Editing a minibinder against a DUF2887 domain-containing protein

The target was a DUF2887 domain-containing protein from Synechococcales, possibly just one domain of the full protein. Its binding site combined exposed strands, including the one at the start of the chain, with nearby helical and loop residues.

Target sequence: MVLLEVQMHPDSGFHHRLAAQSCRFLQKYPQVEHLEVVVITPHQRIGLGPTKLPRLLQVLLQEVHWISLEALQCGA

Starting minibinder, 69 residues: NRIIIEQDGERYELSEDLSDKAVLRIAEIFIKIGKRSGSKIVVKPISSNRIDIIIESKYSKIKVIIYLN

Modelled complex:
């Protein structure tokens, strides 16, 4: 199943909020075997919070599919 | 081109000025992720300038609405 987050504005707590939301979803549906998390942002410079994160959060965020609209528009 | 995404009653307009290439990349990404997640994927050509991609599982439904220029 796919969990989508569209983050069009800065949010310094985004990384923690996304991780919490993903884990809360898995807690609610413990039989889910395949969860894919997708985040859409307007550009890569959007401020989503601190870059130095605990190892657990780093690992979780590495599994997220990041889509930057500006990067797709410009990158061809 | 425009993409609107609906997830469980929430609507998000991504942009009004997406290039053809960006639209194709977004569609490809969602189809790939949908397949990887074990979701059912349905591509519906609604009209000559609108395509809907539906990504559905027991627990969520995402509709990617594509308006072509």
């Amino acid at each position: 199943m796919v969990l989508l987050e569209v983050q069009m504005h800065p949010d310094s707590g985004f990384h923690h909020r996304l991780a919490a939301q993903s884990c809360r979803f898995l807690q609610k549906y413990p039989q889910v075997e395949h969860l894919e998390v997708v985040v859409i942002t307007p550009h890569q410079r959007i401020g989503l919070g601190p870059t130095k994160l605990p190892r657990l959060l780093q690992v979780l965020l590495q599994e997220v599919h990041w889509i930057s609209l500006e990067a797709l528009q410009c990158g061809a | 081109n425009r993409i609107i995404i609906e997830q469980d009653g929430e609507r998000y307009e991504l942009s009004e000025d997406l290039s053809d290439k960006a639209v194709l990349r977004i569609a490809e990404i969602f189809i790939k992720i949908g397949k990887r997640s074990g979701s059912k994927i349905v591509v519906k050509p609604i009209s000559s300038n609108r395509i809907d991609i539906i990504i559905e599982s027991k627990y969520s439904k995402i509709k990617v609405i594509i308006y072509l220029n």

The binder's first two strands lay against target Leu4 and Val6. Its helix ran from target Leu72 past Ile67 to Glu36 and Met1, and a later loop reached target Phe25 and Tyr29. All structures and binding outcomes here were computed, with a model's assessment of the interface standing in for measurement. A script chose the edits, always on the binder, and each design was compared with the best so far, called the reference.

1. The first edit, p.Ala22Gly, removed a methyl group that rested on target Leu72. Computed binding was essentially unchanged, and the starting design remained the reference. Glycine hardly reached Leu72, but binder Leu18 moved against it and the hydrogen bonds around target Gln73 rearranged. Those shifts may have made up for the small loss.

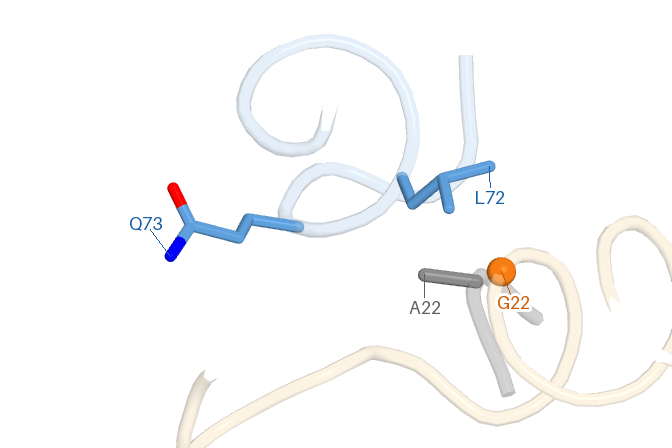
Close-up of p.Ala22Gly with target Leu72 and Gln73, showing the old side chain in gray, the new one in orange and target residues in blue. These views use one predicted model apiece and draw its polar contacts as dashes; the description keeps to bonds found in a majority of the models.

2. In the helix, p.Ile33Leu changed a residue that touched target Val2, Glu36, Val38 and His65. The design ranked level with the reference and was not kept. Leucine reached only Glu36 and His65, so the two valine contacts seemed dispensable in this setting.

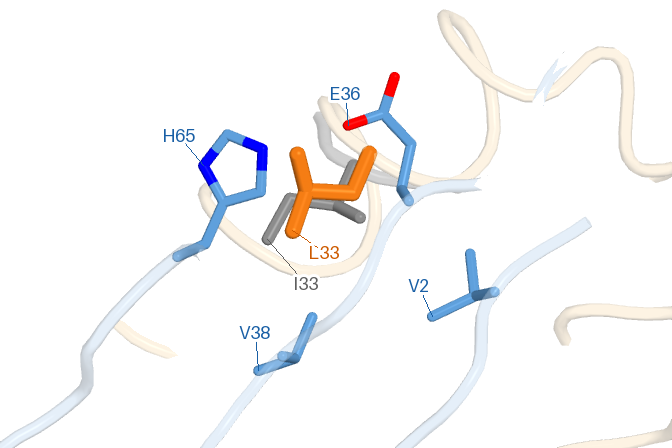
Position 33 with p.Ile33Leu, beside target Val2, Glu36, Val38 and His65.

3. Binder Ile29 lay against target Ile67, and p.Ile29Arg gave it a longer, charged side chain. This scored above the reference and replaced it. Arginine kept the Ile67 contact and hydrogen-bonded to the backbone of target Trp66. Binder Arg25 also gained a bond to the Leu72 backbone and a contact with Gly75, while binder Lys21 left target Ala76. Arginine probably suited the spot because its carbon stem could cover a hydrophobic residue while its tip reached polar groups.

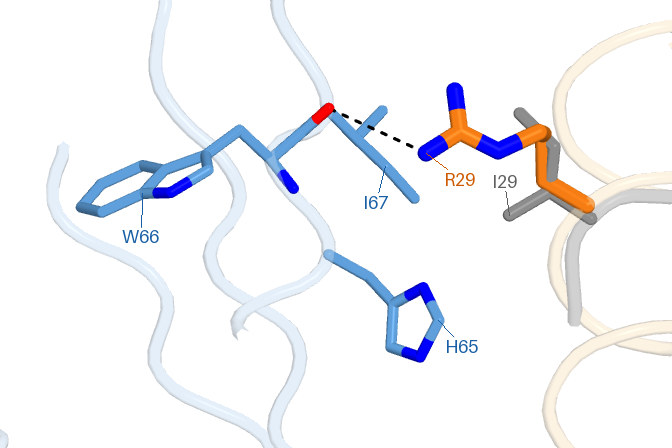
The p.Ile29Arg edit near target His65, Trp66 and Ile67.

4. On the second strand, p.Tyr12Arg replaced a ring that leaned on target Val6. Computed binding went up, and the edit was carried forward. Arginine touched the same valine. Elsewhere, binder Ile62 gained target Leu4, Gln7 stopped packing against it, and Ile33 lost target Val2. A flexible side chain may have fitted the strand edge better, though these contacts gave no clear explanation.

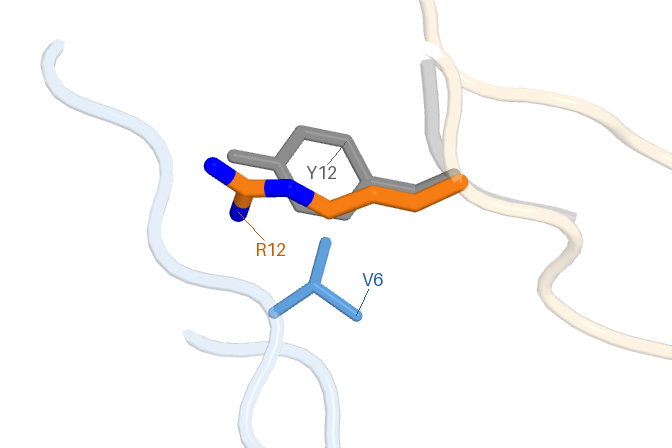
Target Val6 alongside the p.Tyr12Arg edit.

5. Next came p.Ser60Thr, at a loop residue that by then only grazed target Met1 and Val2. The ranking barely moved, so serine stayed. Threonine touched target Met1 and Phe25 and hydrogen-bonded to the Val2 backbone, yet these added contacts brought no clear predicted benefit.

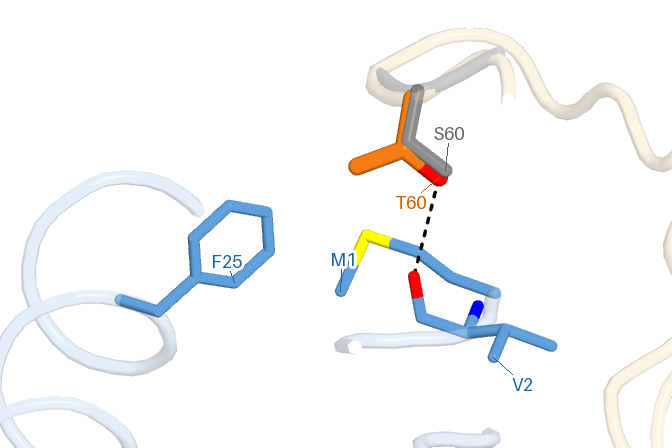
A view of p.Ser60Thr with target Met1, Val2 and Phe25.

6. This design combined p.Ser37Ala and p.Lys58Asn. Binder Ser37 touched target Met1 and Glu36 and shared a backbone-to-backbone hydrogen bond with Met1, while Lys58 had no consistent partner on the target. The pair was predicted to boost binding, and both edits entered the reference. Alanine kept the same contacts and asparagine made no lasting ones. Alanine's preference for helices might have helped, but neither edit was tested alone, so neither could take the credit.

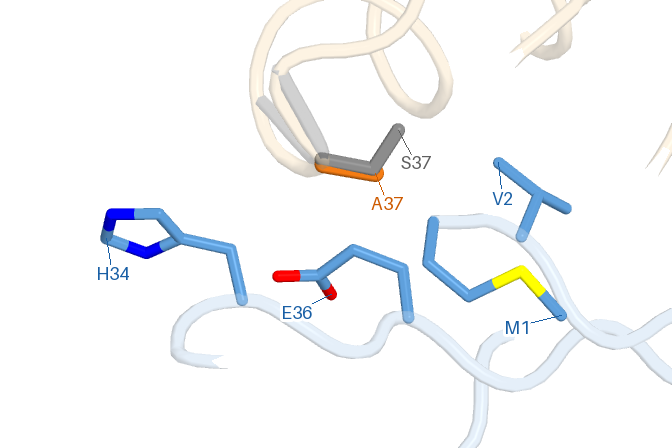
The p.Ser37Ala edit among target Met1, Val2, His34 and Glu36.

7. With p.Ile5Leu, a first-strand residue touching target Leu4 became its isomer. The design ranked lower and was dropped. Leucine still met Leu4, and binder Leu14 and Phe30 picked up target Leu69 and Val38, respectively. However, a hydrogen bond that binder Arg12 had by now formed with the target's Val6 backbone disappeared. Isoleucine's beta-branched shape favors strands and may have held this edge in better alignment.

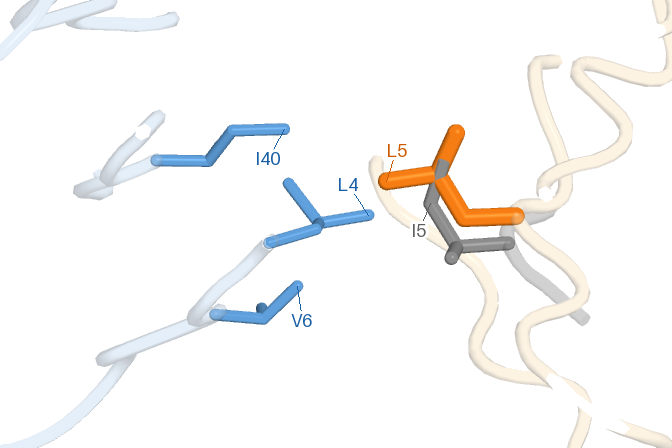
Close-up of p.Ile5Leu with target Leu4, Val6 and Ile40.

8. The edit p.Arg29Leu replaced an arginine whose one steady contact at this stage was target Ile67. Computed binding went down, and arginine was retained. Leucine also touched Ile67, but binder Ile26 lost its own contact there and Arg25 lost its bond to the target's Leu72 backbone. With both isoleucine and leucine trailing arginine, a purely hydrophobic side chain appeared to be insufficient.

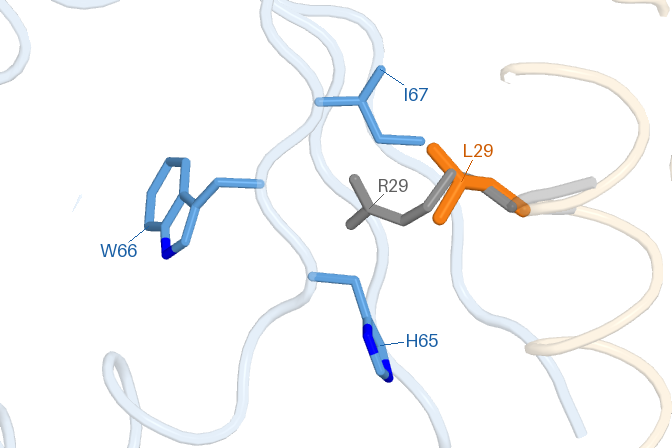
Target His65, Trp66 and Ile67 around the p.Arg29Leu edit.

9. Binder Ile26 spanned target Ile67 and Leu72, and p.Ile26Val shortened it by one carbon. The result scored below the reference and was set aside. Valine missed Ile67 and only brushed Leu72, suggesting that this hydrophobic patch needed the full reach of isoleucine.

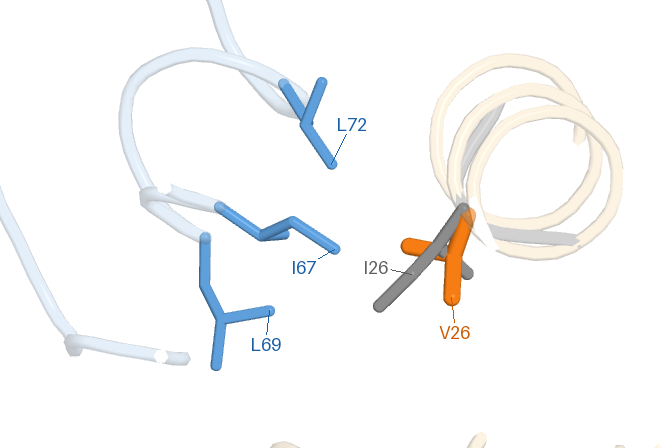
The p.Ile26Val edit facing target Ile67, Leu69 and Leu72.

10. The reversion p.Arg12Tyr removed an arginine that both packed against target Val6 and hydrogen-bonded to its backbone. It was predicted to diminish binding, so Arg12 stayed. Tyrosine kept the packing but lost the bond. Contacts gained elsewhere, from binder Gln7 to target Leu4, Leu14 to Leu69 and Arg29 to the Trp66 backbone, did not compensate. Arginine had now ranked ahead in both directions, plausibly because it could reach the target's backbone.

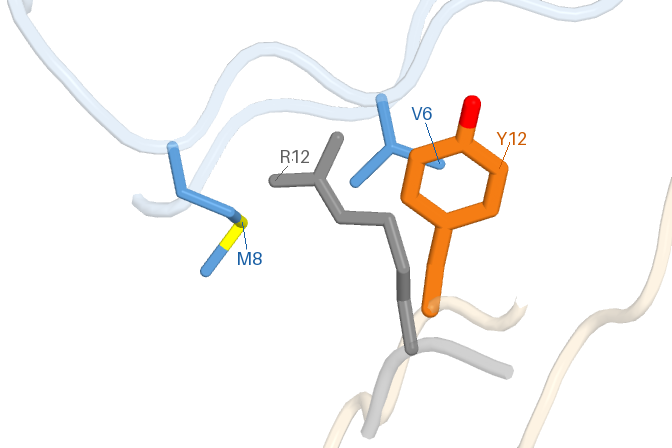
A view of p.Arg12Tyr beside target Val6 and Met8.

11. Here p.Ile33Leu was paired with p.Ile55Met. Binder Ile33 contacted target Glu36, Val38 and His65, while Ile55, on the fourth strand, just skimmed target Val2. Computed binding fell sharply, and neither edit was kept. Leucine held only His65, and methionine had no steady target contact. Binder Arg12 and Ser60 lost their bonds to the target backbone, and Ile26 lost target Ile67. Such scattered losses suggested a shift in how the binder sat. Leu33 had been tolerated in an earlier background, but methionine was never tried alone, so the cause could have been either edit or their combination.

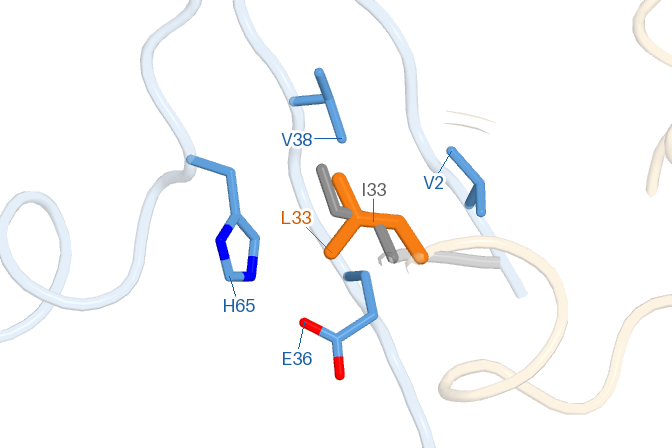
The p.Ile33Leu edit of this pair, with target Val2, Glu36, Val38 and His65.

12. Two helix arginines changed together in p.Arg29Asp and p.Arg36His. Binder Arg29 rested on target Ile67, and Arg36 packed against target Glu36 and formed a salt bridge with it. The design scored far below the reference and was discarded. Aspartate scarcely touched Ile67, while histidine kept contact with Glu36 but offered a hydrogen bond in place of the salt bridge. Binder Ile26 lost target Ile67 and Arg25 lost its Leu72 bond, although Lys21 gained one to the target's Gly75 backbone. Poorer hydrophobic cover and lost charge pairing were both plausible causes, and this design could not separate them.

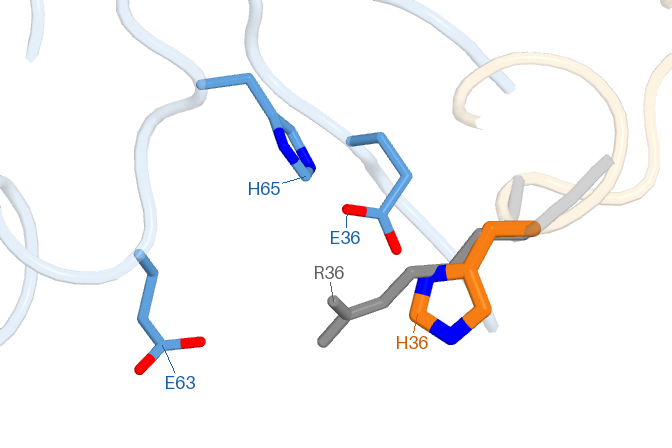
Close-up of p.Arg36His with target Glu36, Glu63 and His65.

13. The edit p.Ala37Tyr put a large ring where alanine sat against target Met1 and Glu36, bonded backbone to backbone with Met1. It ranked much lower, leaving alanine in place. The model could not position the binder reliably, so there were no trustworthy new contacts to read. Most likely the space that accepted serine and alanine was too tight for tyrosine.

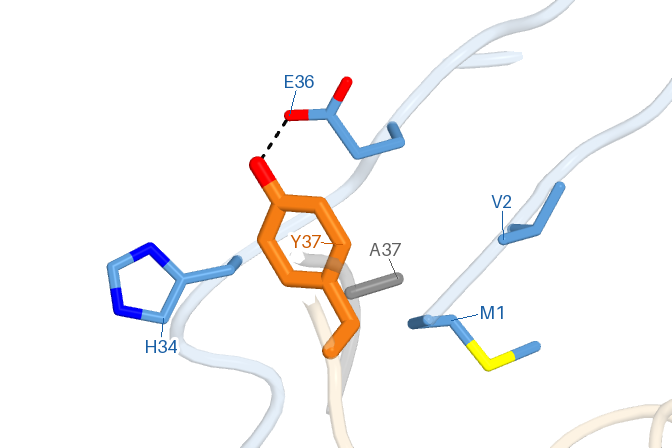
Target Met1, Val2, His34 and Glu36 surrounding the p.Ala37Tyr edit.

14. In p.Arg29Lys, the side chain lying on target Ile67 was exchanged for another long, basic one. The two designs scored about the same, and the reference kept arginine. Lysine touched both Ile67 and Leu72 of the target. Taken with the other variants, this pointed to length and positive charge as the useful features, more than any bond unique to arginine.

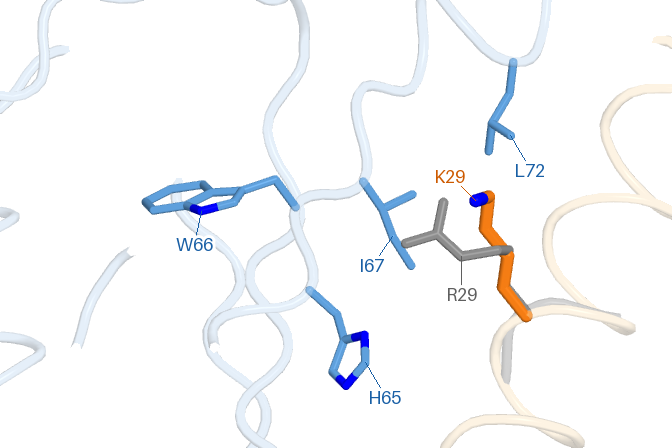
The p.Arg29Lys edit with target His65, Trp66, Ile67 and Leu72.

15. Just past the helix, p.Ser39Asp altered a loop residue that made only glancing contact with target Met1 and Val2. Computed binding went up, making this the new reference. Aspartate packed against Met1 and hydrogen-bonded to the backbones of both residues, while binder Ser60 gave up its Met1 contact and Val2 bond. A carboxylate accepts hydrogen bonds well from backbone NH groups, which probably made it the better partner for the start of the target chain.

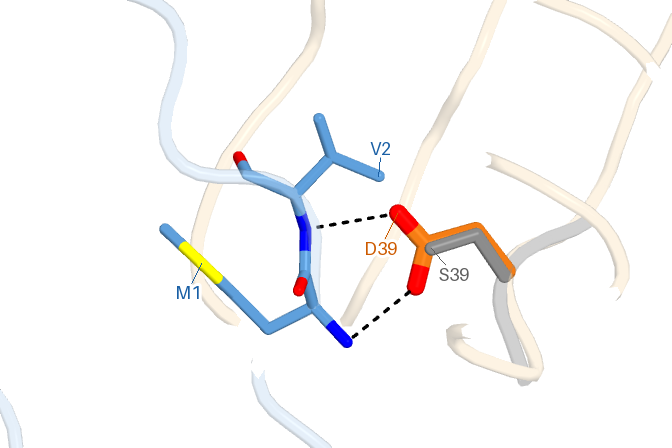
Position 39 with p.Ser39Asp, next to target Met1 and Val2.

16. Binder Ser15, on the second strand, had no regular contact with the target before p.Ser15Pro. The design ranked lower and was not adopted. Proline reached target Met8 and Leu69, binder Leu14 traded target Val6 for Leu69, and Ala22 gained target Gln73. Proline restricts the backbone and lacks an amide hydrogen, so strand distortion may have outweighed the added packing.

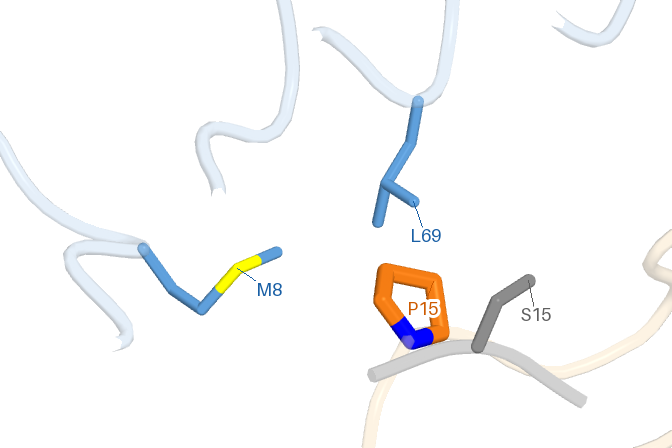
A view of p.Ser15Pro with target Met8 and Leu69.

17. The edit p.Tyr59His changed a loop residue that nestled among target Met1, Phe25, Tyr29 and Val32 and hydrogen-bonded to Gln31. Predicted binding declined, so tyrosine remained. Histidine kept only Met1 and Tyr29. Its smaller, more polar ring apparently could neither fill this largely hydrophobic pocket nor reach Gln31.

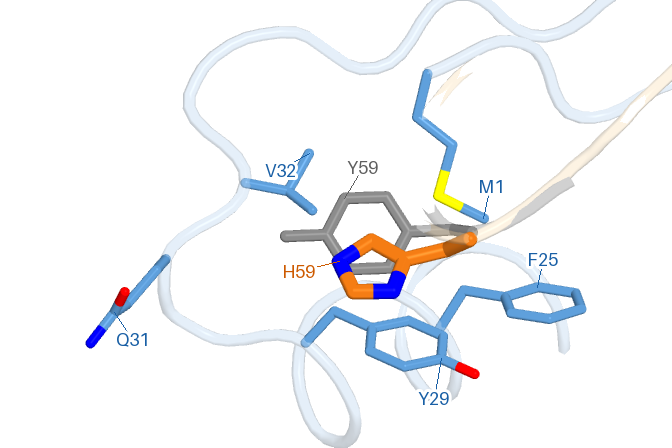
The p.Tyr59His edit among target Met1, Phe25, Tyr29, Gln31 and Val32.

18. A charge reversal, p.Arg25Glu, affected a helix residue that touched target Leu72 and Gly75 and bonded to the Leu72 backbone. Computed binding held roughly steady, and the reference was unchanged. Glutamate kept only the packing against Leu72. Neither the positive charge nor the bond seemed essential, which also made losing that bond a weak explanation for designs 8 and 12.

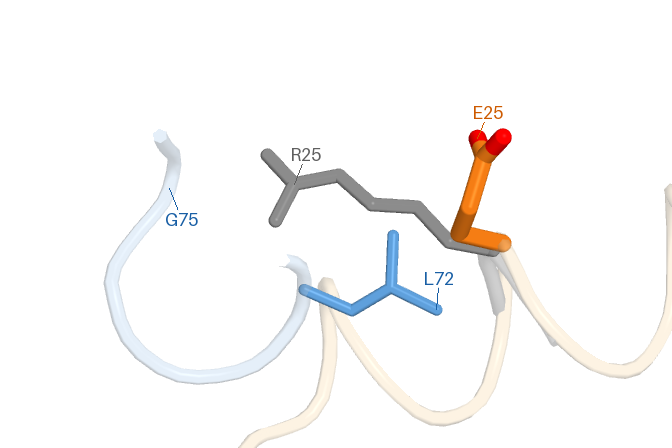
Target Leu72 and Gly75 beside the p.Arg25Glu edit.

19. On the first strand, p.Gln7Ile replaced a glutamine that hydrogen-bonded to the backbone of target Leu4. It scored below the reference and was left out. Isoleucine packed against Leu4 without the bond, binder Ile5 lost its Leu4 contact, and Leu14 gained target Leu69. The exposed strand edge seemed to favor a polar partner over extra hydrophobic surface.

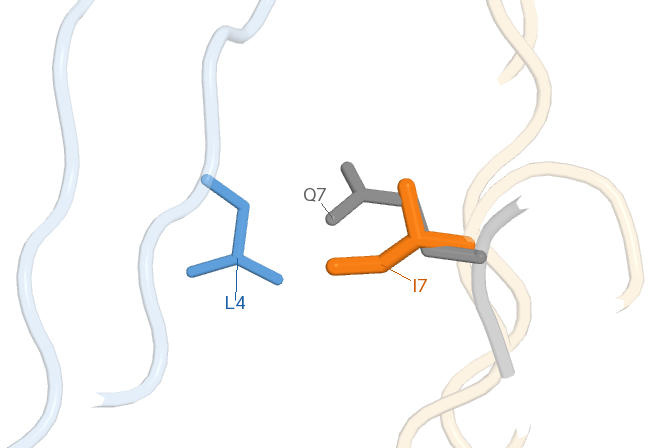
Close-up of p.Gln7Ile with target Leu4.

The best design overall was number 15, carrying p.Tyr12Arg, p.Ile29Arg, p.Ser37Ala, p.Ser39Asp and p.Lys58Asn. It ranked far above the starting design, and its interface was predicted with confidence.

Final sequence: NRIIIEQDGERRELSEDLSDKAVLRIAERFIKIGKRAGDKIVVKPISSNRIDIIIESNYSKIKVIIYLN

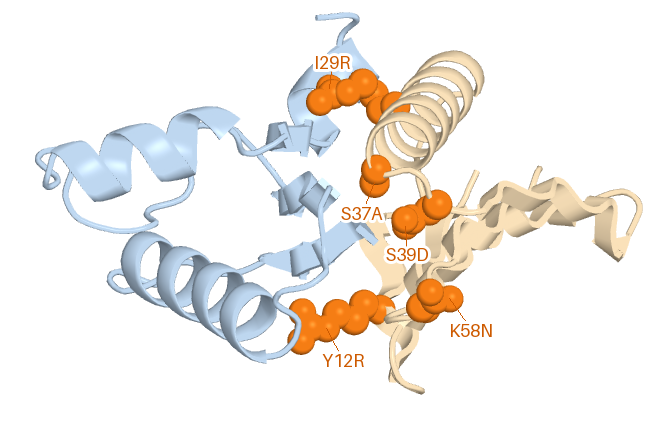
The whole final complex, with the target in pale blue, the binder in pale orange and side chains that differ from the start as orange spheres.

For this target, the predictions favored polar side chains that could reach the exposed backbone at the start of its chain: binder Asp39 for target Met1 and Val2, Gln7 for Leu4, and Arg12 for Val6. They also favored well-fitted hydrophobic packing, with binder Ile5 on target Leu4, Ile26 across Ile67 and Leu72, and Tyr59 in the pocket around Phe25 and Tyr29. Binder position 29 did best with a long, basic side chain over target Ile67, and position 37 with a small one. Binder Leu14 and Phe30 against target Ile40, and the Arg36 salt bridge to target Glu36, persisted but were never tested individually.

Binder positions 22, 25 and 60 tolerated the substitutions tried. The predictions argued against bulk at 37, smaller side chains at 26 or 59, leucine at 5, proline at 15, and trading backbone hydrogen bonds for hydrophobic contact at 7 or 12. They also disfavored Leu33 combined with Met55, and Asp29 combined with His36.